# Shaping a minibinder for a Photobacterium tautomerase domain

The target is a 4-oxalocrotonate tautomerase domain-containing protein from Photobacterium, and the binder has 63 residues.

Target sequence: MPLIRIKSLPFAQEVSIPAALGVLSKTLAETSEIDLKHVMVTWDYLPPHHYAHNGRVVDCQPDRTHPLLVHLVAPNFNTEEQVATMLEVIADTLADILPVAKENIFINFSPAYSDGIYDAGHVVEWDD

Starting binder: MEAIKKAAKLRNVSEEVAIEIAKEIGNPKNDAEFFREFIKYVRLYREAGLISKGVYTEESLKN

Here is the predicted structure of the unmutated complex.
């Protein structure tokens, strides 16, 4: 059920995106007691110069400017504390895997609501 | 024992380092709390230069 979408510029250093997605998925599953089969993570590279921050446009993902852009969607049955834990885990893990400072990661959380997700052939319900 | 080995593999540290980190963590309530503390220690140790940076490859995902 957690869906994580990540956007970055290309890295100047070689990184393995498949490894990053796998390690992030497994780490989140273990730290938040989520079945790994429910964790979805995607990565989109922005073309060089297709990202402005502080009015600046650059070609490669910098360490300390132009944050990695992360969006977390998870069910609204997660408490504020559980959400904060997931945000910290995602940031910690990405900073460990990628040549990006932890403070240069931006994560926005959006709750998903019961009857608001279609998955595995069904509209999913969890509040009854 | 099994949580320590899994955590070591997940963050690409030796079992010896993972055992030392497990000692620092002490008695977590459950495996999830153990993993949450474990990843914090690994990152802090790497940031401080006390252990090497992880090399994460597709091969590391197989297990």
């Amino acid at each position: 059920m957690p869906l994580i979408r990540i956007k970055s510029l290309p890295f100047a250093q070689e990184v393995s995106i498949p490894a990053a997605l796998g390690v992030l998925s497994k780490t989140l599953a273990e730290t938040s007691e989520i079945d790994l089969k429910h964790v979805m993570v995607t990565w989109d590279y922005l073309p060089p110069h297709h990202y402005a921050h502080n009015g600046r446009v650059v070609d490669c993902q910098p360490d300390r400017t132009h944050p990695l852009l992360v969006h977390l969607v998870a069910p609204n049955f997660n408490t504020e504390e559980q959400v904060a834990t997931m945000l910290e885990v995602i940031a910690d893990t990405l900073a460990d895997i990628l040549p990006v400072a932890k403070e240069n990661i931006f994560i926005n959380f959006s709750p998903a609501y019961s009857d608001g997700i279609y998955d595995a052939g069904h509209v999913v319900e969890w509040d009854d | 024992m099994e949580a320590i080995k899994k955590a070591a593999k997940l963050r690409n540290v030796s079992e010896e380092v993972a055992i030392e980190i497990a000692k620092e963590i002490g008695n977590p309530k459950n495996d999830a709390e153990f993993f949450r503390e474990f990843i914090k220690y690994v990152r802090l140790y790497r940031e401080a230069g006390l252990i090497s940076k992880g090399v994460y490859t597709e091969e590391s995902l197989k297990n």

Every structure here is predicted, and every outcome is computed from those models rather than measured.

The binder starts against a mostly helical surface. Its first helix sets Lys6 against target Glu30, Leu10 against target Val23, Lys26 and Thr27, and Arg11 against target Asp96. Its third helix covers target Thr27, Thr31 and Val89 with Phe35, Arg36 and Ile39, while Arg43 and Arg46 pair with target Asp92 and Asp96. A closing loop adds Tyr56, Glu58 and Leu61.

Each step makes swaps in the running best binder and is compared with it.

## Step 1: isoleucine 39 to phenylalanine

What happens to binding with this swap?

Result: It is predicted to weaken. On the third helix, Ile39 touches target Thr27 and Val89, whereas the ring trades Val89 for Thr31. Binder Arg11 gains hydrogen bonds, but Leu10 and Tyr56 lose some packing, suggesting that the bulk unsettles the fit. Ile39 stays.

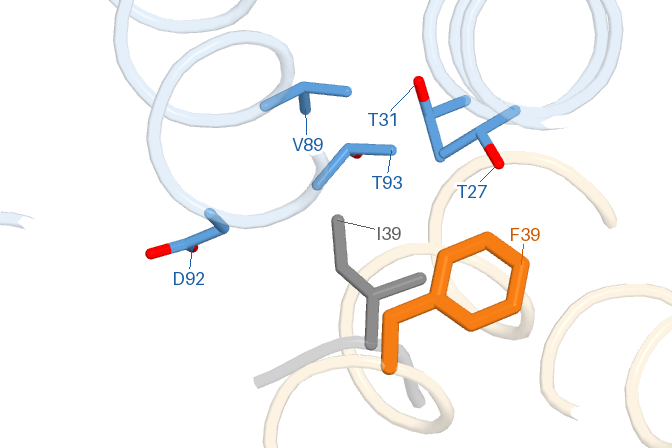
Isoleucine 39 to phenylalanine near target Thr27, Thr31 and Val89, with the old side chain gray, the new one orange and target residues blue. Each close-up shows one of several predicted models, with close polar atoms joined by dashes; a bond that most other predictions lack is treated as absent in the text.

## Step 2: lysine 6 to asparagine, leucine 10 to glycine, arginine 11 to alanine

Does binding get better or worse?

Result: Far worse, the model predicts, and no reliable pose emerges. The first helix gives up the charges that pair with target Glu30 and Asp96 and the side chain covering target Val23. Any of these losses could matter. The swaps are dropped.

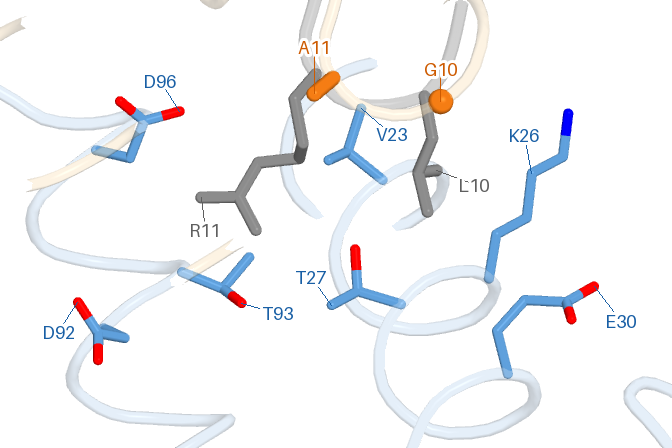
Leucine 10 to glycine and arginine 11 to alanine, laid onto the earlier pose near target Val23, Thr27 and Asp96.

## Step 3: isoleucine 39 to valine

Is this a neutral change for binding?

Result: Yes, about neutral in the prediction. Valine leaves target Thr27 and Val89 and touches Asp92, while binder Arg11 gains a hydrogen bond to target Thr93. The position seems to accept a smaller branched side chain better than a ring. Ile39 is kept.

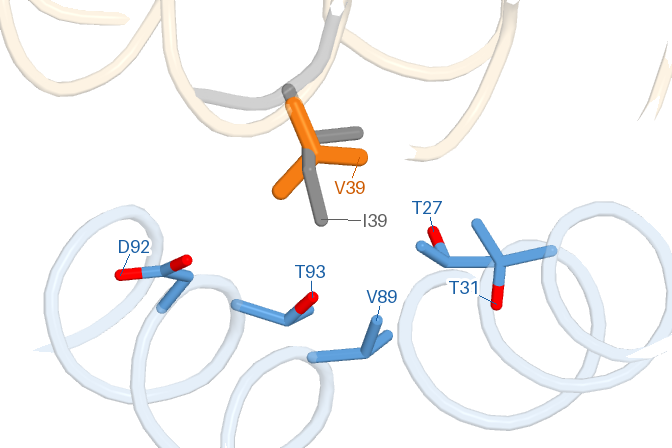
Isoleucine 39 to valine near target Thr27, Val89 and Asp92.

## Step 4: asparagine 30 to leucine, arginine 36 to lysine, arginine 46 to methionine

What is the verdict?

Result: Strongly detrimental to predicted binding, with no dependable placement. Binder Asn30 only grazes the target, but Arg36 hydrogen-bonds to the backbone of target Thr31, and Arg46 pairs with target Asp96. Lysine may not reproduce that bond, and methionine has no charge. None is kept.

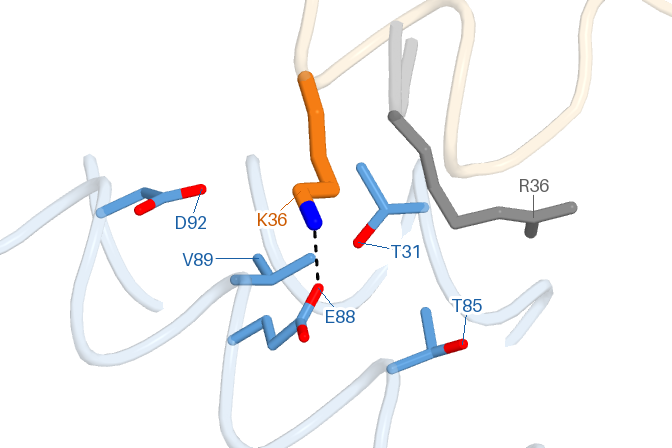
Arginine 36 to lysine near target Thr31 and Thr85.

## Step 5: leucine 10 to valine, arginine 43 to glutamine, arginine 46 to methionine

Will the binder engage the target more strongly?

Result: No, it is expected to bind far less strongly, and its pose is uncertain. The third helix loses the charges facing target Asp92 and Asp96, while valine offers less reach toward target Val23. Their separate effects are unknown, and the running best stands.

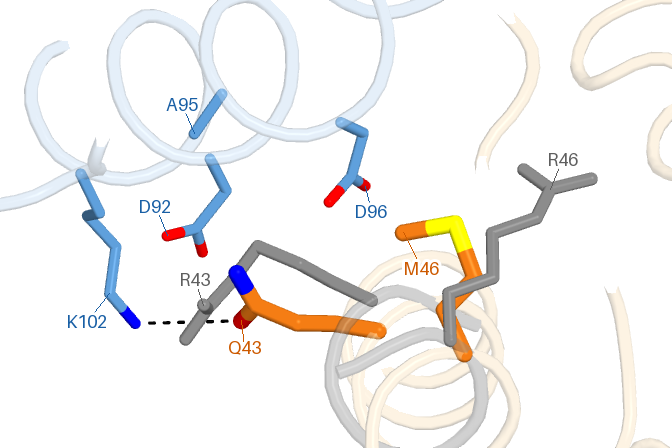
Arginine 43 to glutamine and arginine 46 to methionine near target Asp92 and Asp96.

## Step 6: leucine 61 to isoleucine

What does this do to binding?

Result: Predicted binding is roughly unchanged. Both loop residues touch target Ala19 and Gly22 and hydrogen-bond to target Lys26 through their backbone, as suits two similar hydrophobic side chains. Isoleucine adds target Val23 without clear benefit, so Leu61 stays.

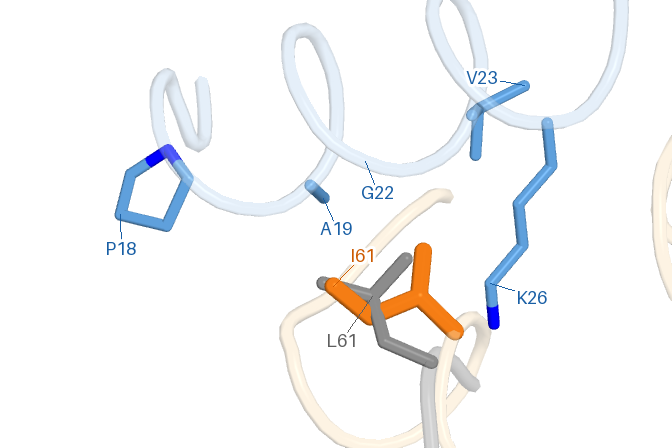
Leucine 61 to isoleucine near target Ala19, Gly22, Val23 and Lys26.

## Step 7: lysine 6 to methionine, alanine 32 to glutamate, tyrosine 56 to tryptophan

Is binding better or worse now?

Result: Most likely far worse, as the model cannot place the binder confidently. Methionine cannot pair with target Glu30, glutamate may repel target Glu33, and tryptophan lacks the hydroxyl that tyrosine offers target Asp96. All are set aside.

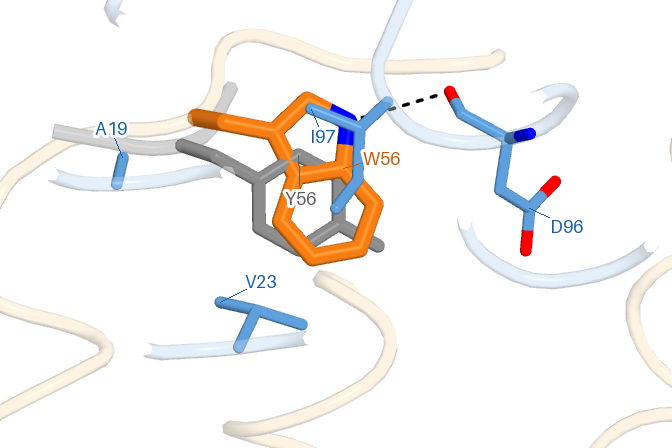
Tyrosine 56 to tryptophan near target Val23, Asp96 and Ile97.

## Step 8: arginine 11 to leucine, phenylalanine 35 to methionine, tyrosine 56 to phenylalanine

Are these swaps neutral?

Result: No, they are predicted to be detrimental. Met35 preserves the contacts with target Glu30 and Thr31, and Phe56 those with target Val23 and Ile97. However, target Asp96 loses both its salt bridge from Arg11 and its hydrogen bond from Tyr56, a plausible cause. The running best holds.

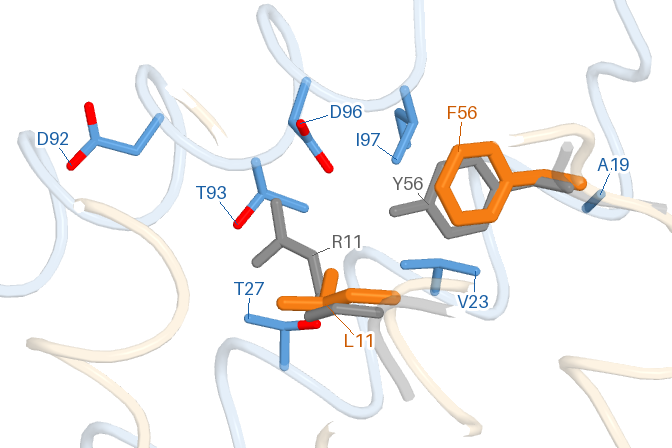
Tyrosine 56 to phenylalanine and arginine 11 to leucine near target Val23, Asp96 and Ile97.

## Step 9: asparagine 30 to serine, leucine 61 to isoleucine, asparagine 63 to aspartate

What is the verdict here?

Result: Beneficial, by prediction, and all three loop swaps carry forward. Ser30 makes no steady contact, Ile61 keeps leucine's contacts, and binder Arg11 gains a hydrogen bond to target Thr93. Asp63, like the asparagine, only brushes target Lys26, though its negative charge may help there. No one swap can be credited.

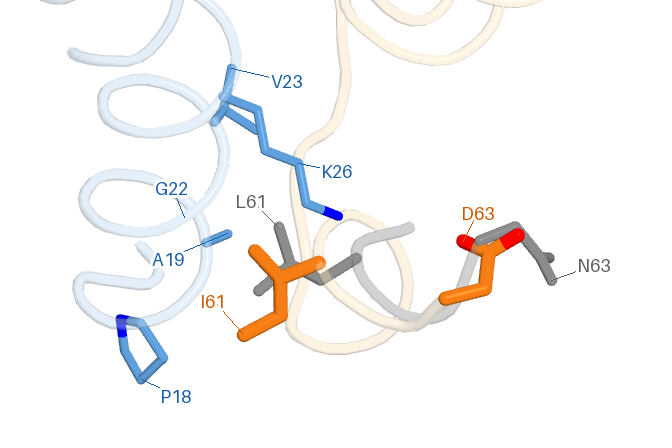
Leucine 61 to isoleucine and asparagine 63 to aspartate near target Ala19, Gly22 and Lys26.

## Step 10: alanine 32 to glycine, tyrosine 56 to tryptophan, isoleucine 61 to proline

Will these strengthen binding?

Result: No, modelled binding is far weaker. Gly32 exchanges packing on target Thr31 and Glu33 for a backbone hydrogen bond to Glu33. Trp56 keeps target Val23 and Ile97 but loses Asp96. Pro61 has no steady contact, losing the backbone bond to target Lys26. The swaps are discarded.

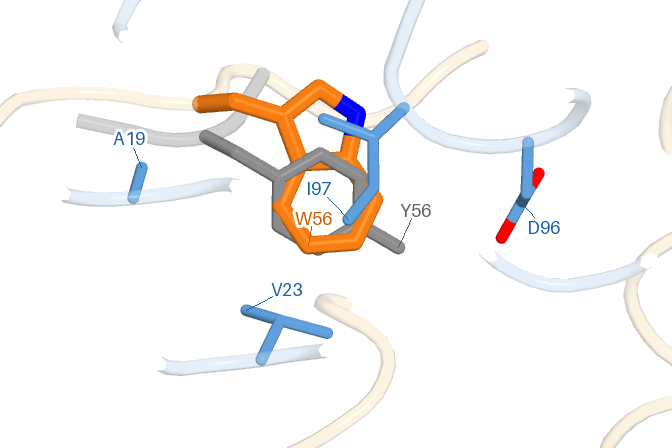
Tyrosine 56 to tryptophan near target Val23, Asp96 and Ile97.

## Step 11: lysine 40 to arginine, arginine 43 to leucine, tyrosine 56 to arginine

How does binding respond?

Result: It is predicted to weaken greatly. Position 40 goes from grazing target Asp92 to no steady contact. Leu43 touches that aspartate but cannot form a salt bridge, and binder Arg11 loses its own bridge to it. Arg56 makes backbone bonds with target Ser16 and Ile97 but leaves Asp96. Poorer pairing with the acids may be responsible. Nothing carries forward.

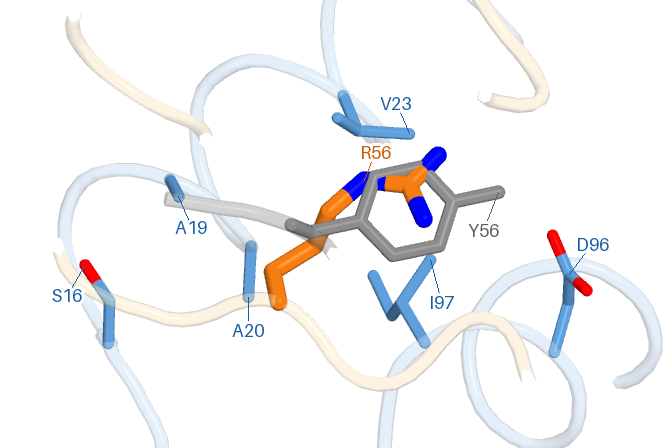
Tyrosine 56 to arginine near target Ser16, Val23, Asp96 and Ile97.

## Step 12: leucine 10 to tyrosine, isoleucine 39 to asparagine, tyrosine 56 to lysine

Better or worse for binding?

Result: Far worse in the model, with no trustworthy pose. Three side chains covering target Val23, Thr27, Val89 and Ile97 become bulkier, polar or charged, which probably suits this largely nonpolar patch poorly. The running best remains.

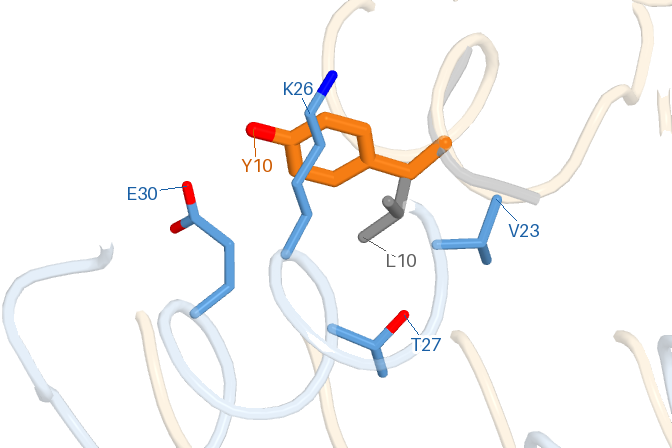
Leucine 10 to tyrosine, laid onto the earlier pose near target Val23, Lys26 and Thr27.

## Step 13: asparagine 12 to serine

Is this swap neutral?

Result: No, it is predicted to be beneficial, and Ser12 joins the running best. Neither residue steadily touches the target from this loop after the first helix, so contacts do not explain the gain.

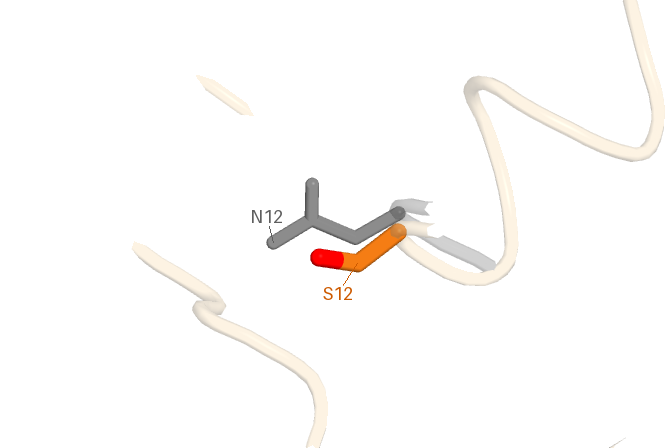
Asparagine 12 to serine, with no target residue close enough to draw.

## Step 14: phenylalanine 35 to tyrosine, tyrosine 56 to glutamate, glutamate 58 to leucine

And the verdict on these?

Result: Strongly detrimental, the prediction says. Tyr35 retains target Glu30 and Thr31, and Leu58 moves from target Pro18 to Ala19, Ala20 and Ile97. Glu56 holds none of tyrosine's contacts, perhaps because it is repelled by target Asp96 and ill suited to the nonpolar patch. The swaps are dropped.

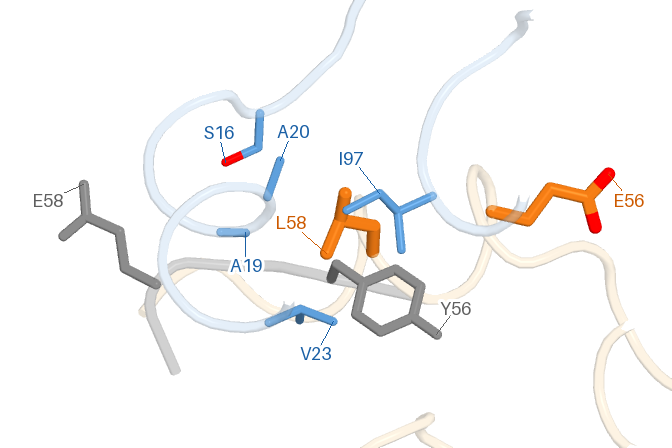
Glutamate 58 to leucine and tyrosine 56 to glutamate near target Ala19, Val23 and Ile97, with the old binder laid onto the new pose.

## Step 15: tyrosine 56 to leucine

Will leucine engage the target more strongly?

Result: No, binding is expected to be far weaker. Leucine touches only target Ile97, giving up Val23 and the hydrogen bond to Asp96, and binder Arg11 loses its bridge to target Asp92. This lone swap suggests that hydrophobicity is not enough without tyrosine's reach and hydroxyl. Tyr56 stays.

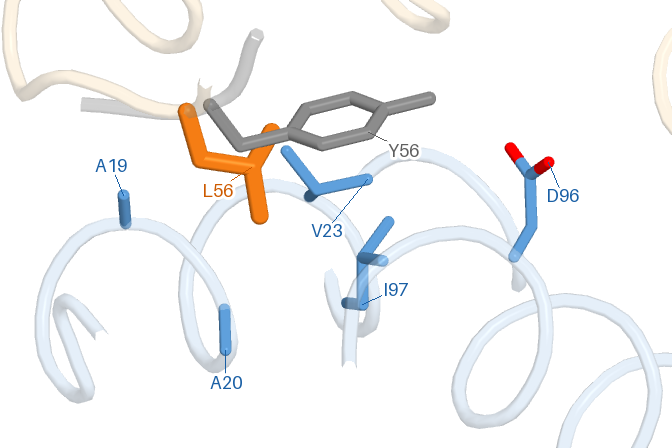
Tyrosine 56 to leucine near target Val23, Asp96 and Ile97.

## Step 16: leucine 44 to isoleucine, serine 52 to proline, serine 60 to asparagine

What happens to binding this time?

Result: Predicted binding improves, and all three are kept. Positions 44 and 52 have no steady target contact before or after, and position 60 still only skims target Val23. Binder Arg11 gains a hydrogen bond to target Thr27 while losing its Asp92 bridge and Asp96 packing, and Ile61 gains packing on target Lys26. Proline might stiffen the loop, but the cause is unclear.

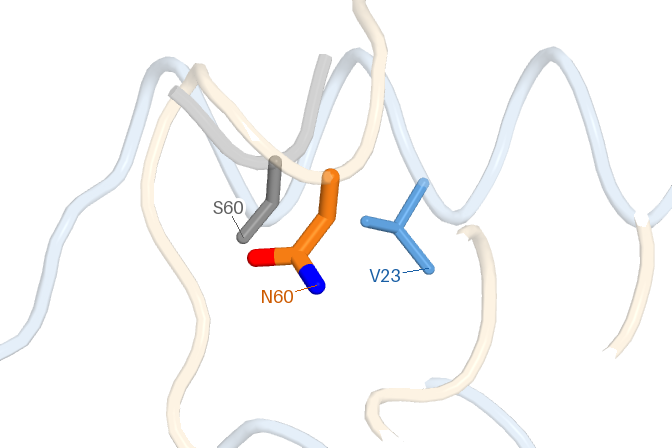
Serine 60 to asparagine near target Val23.

## Step 17: leucine 10 to glutamine, tyrosine 56 to valine, isoleucine 61 to tryptophan

Does binding get worse or better?

Result: Far worse, most likely, since the model settles on no reliable pose. All three original residues touch target Val23. Glutamine is polar, valine short, and tryptophan possibly too large beside target Gly22. None is kept.

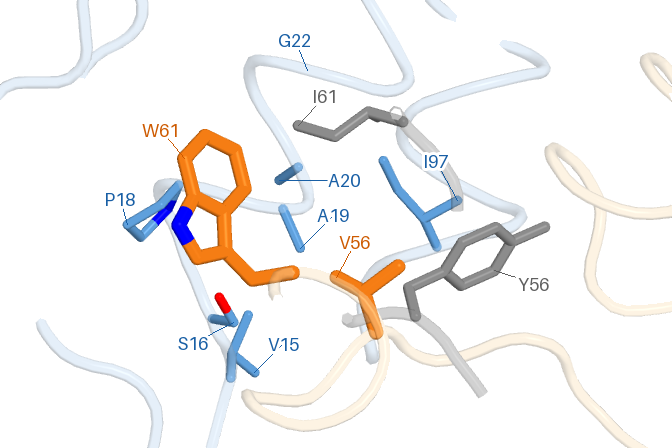
Tyrosine 56 to valine and isoleucine 61 to tryptophan near target Ala19, Gly22 and Ile97.

## The final design

The best design comes from step 16 and combines the swaps of steps 9, 13 and 16. Its modelled interface is confident, and it is predicted to bind far better than the start.

Final binder: MEAIKKAAKLRSVSEEVAIEIAKEIGNPKSDAEFFREFIKYVRIYREAGLIPKGVYTEENIKD

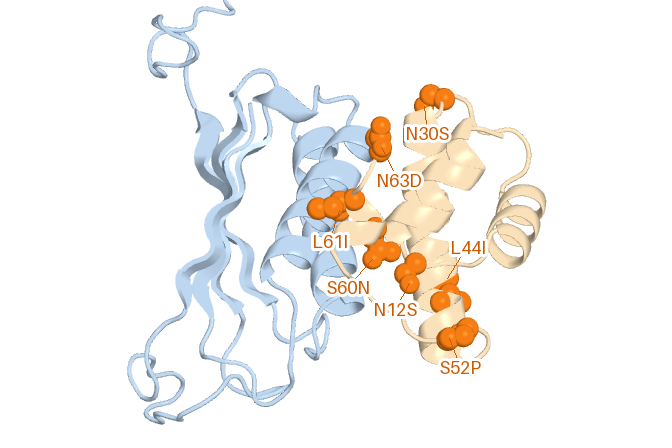
The whole final complex, with the target pale blue, the binder pale orange and side chains that differ from the start as orange spheres.

## What this target wants

The predictions favor a nonpolar core flanked by positive charges. Binder Tyr56 has the clearest support, covering target Val23 and Ile97 while hydrogen-bonding to Asp96. Leu10 and Phe35 supply further packing, position 39 suits isoleucine or valine, and position 61 suits leucine or isoleucine, with its backbone bonded to target Lys26.

Around this core, the favored designs keep Lys6 for target Glu30, Arg11 and Arg46 for target Asp96, Arg43 for target Asp92, and Arg36 for the backbone of target Thr31. These are tested only in groups, so their individual worth is uncertain.

The models argue against replacing Tyr56, putting a ring at position 39, or stripping the charges that face the target's acids. The predicted gains come from modest swaps at the edge of the interface or away from it, with the core preserved.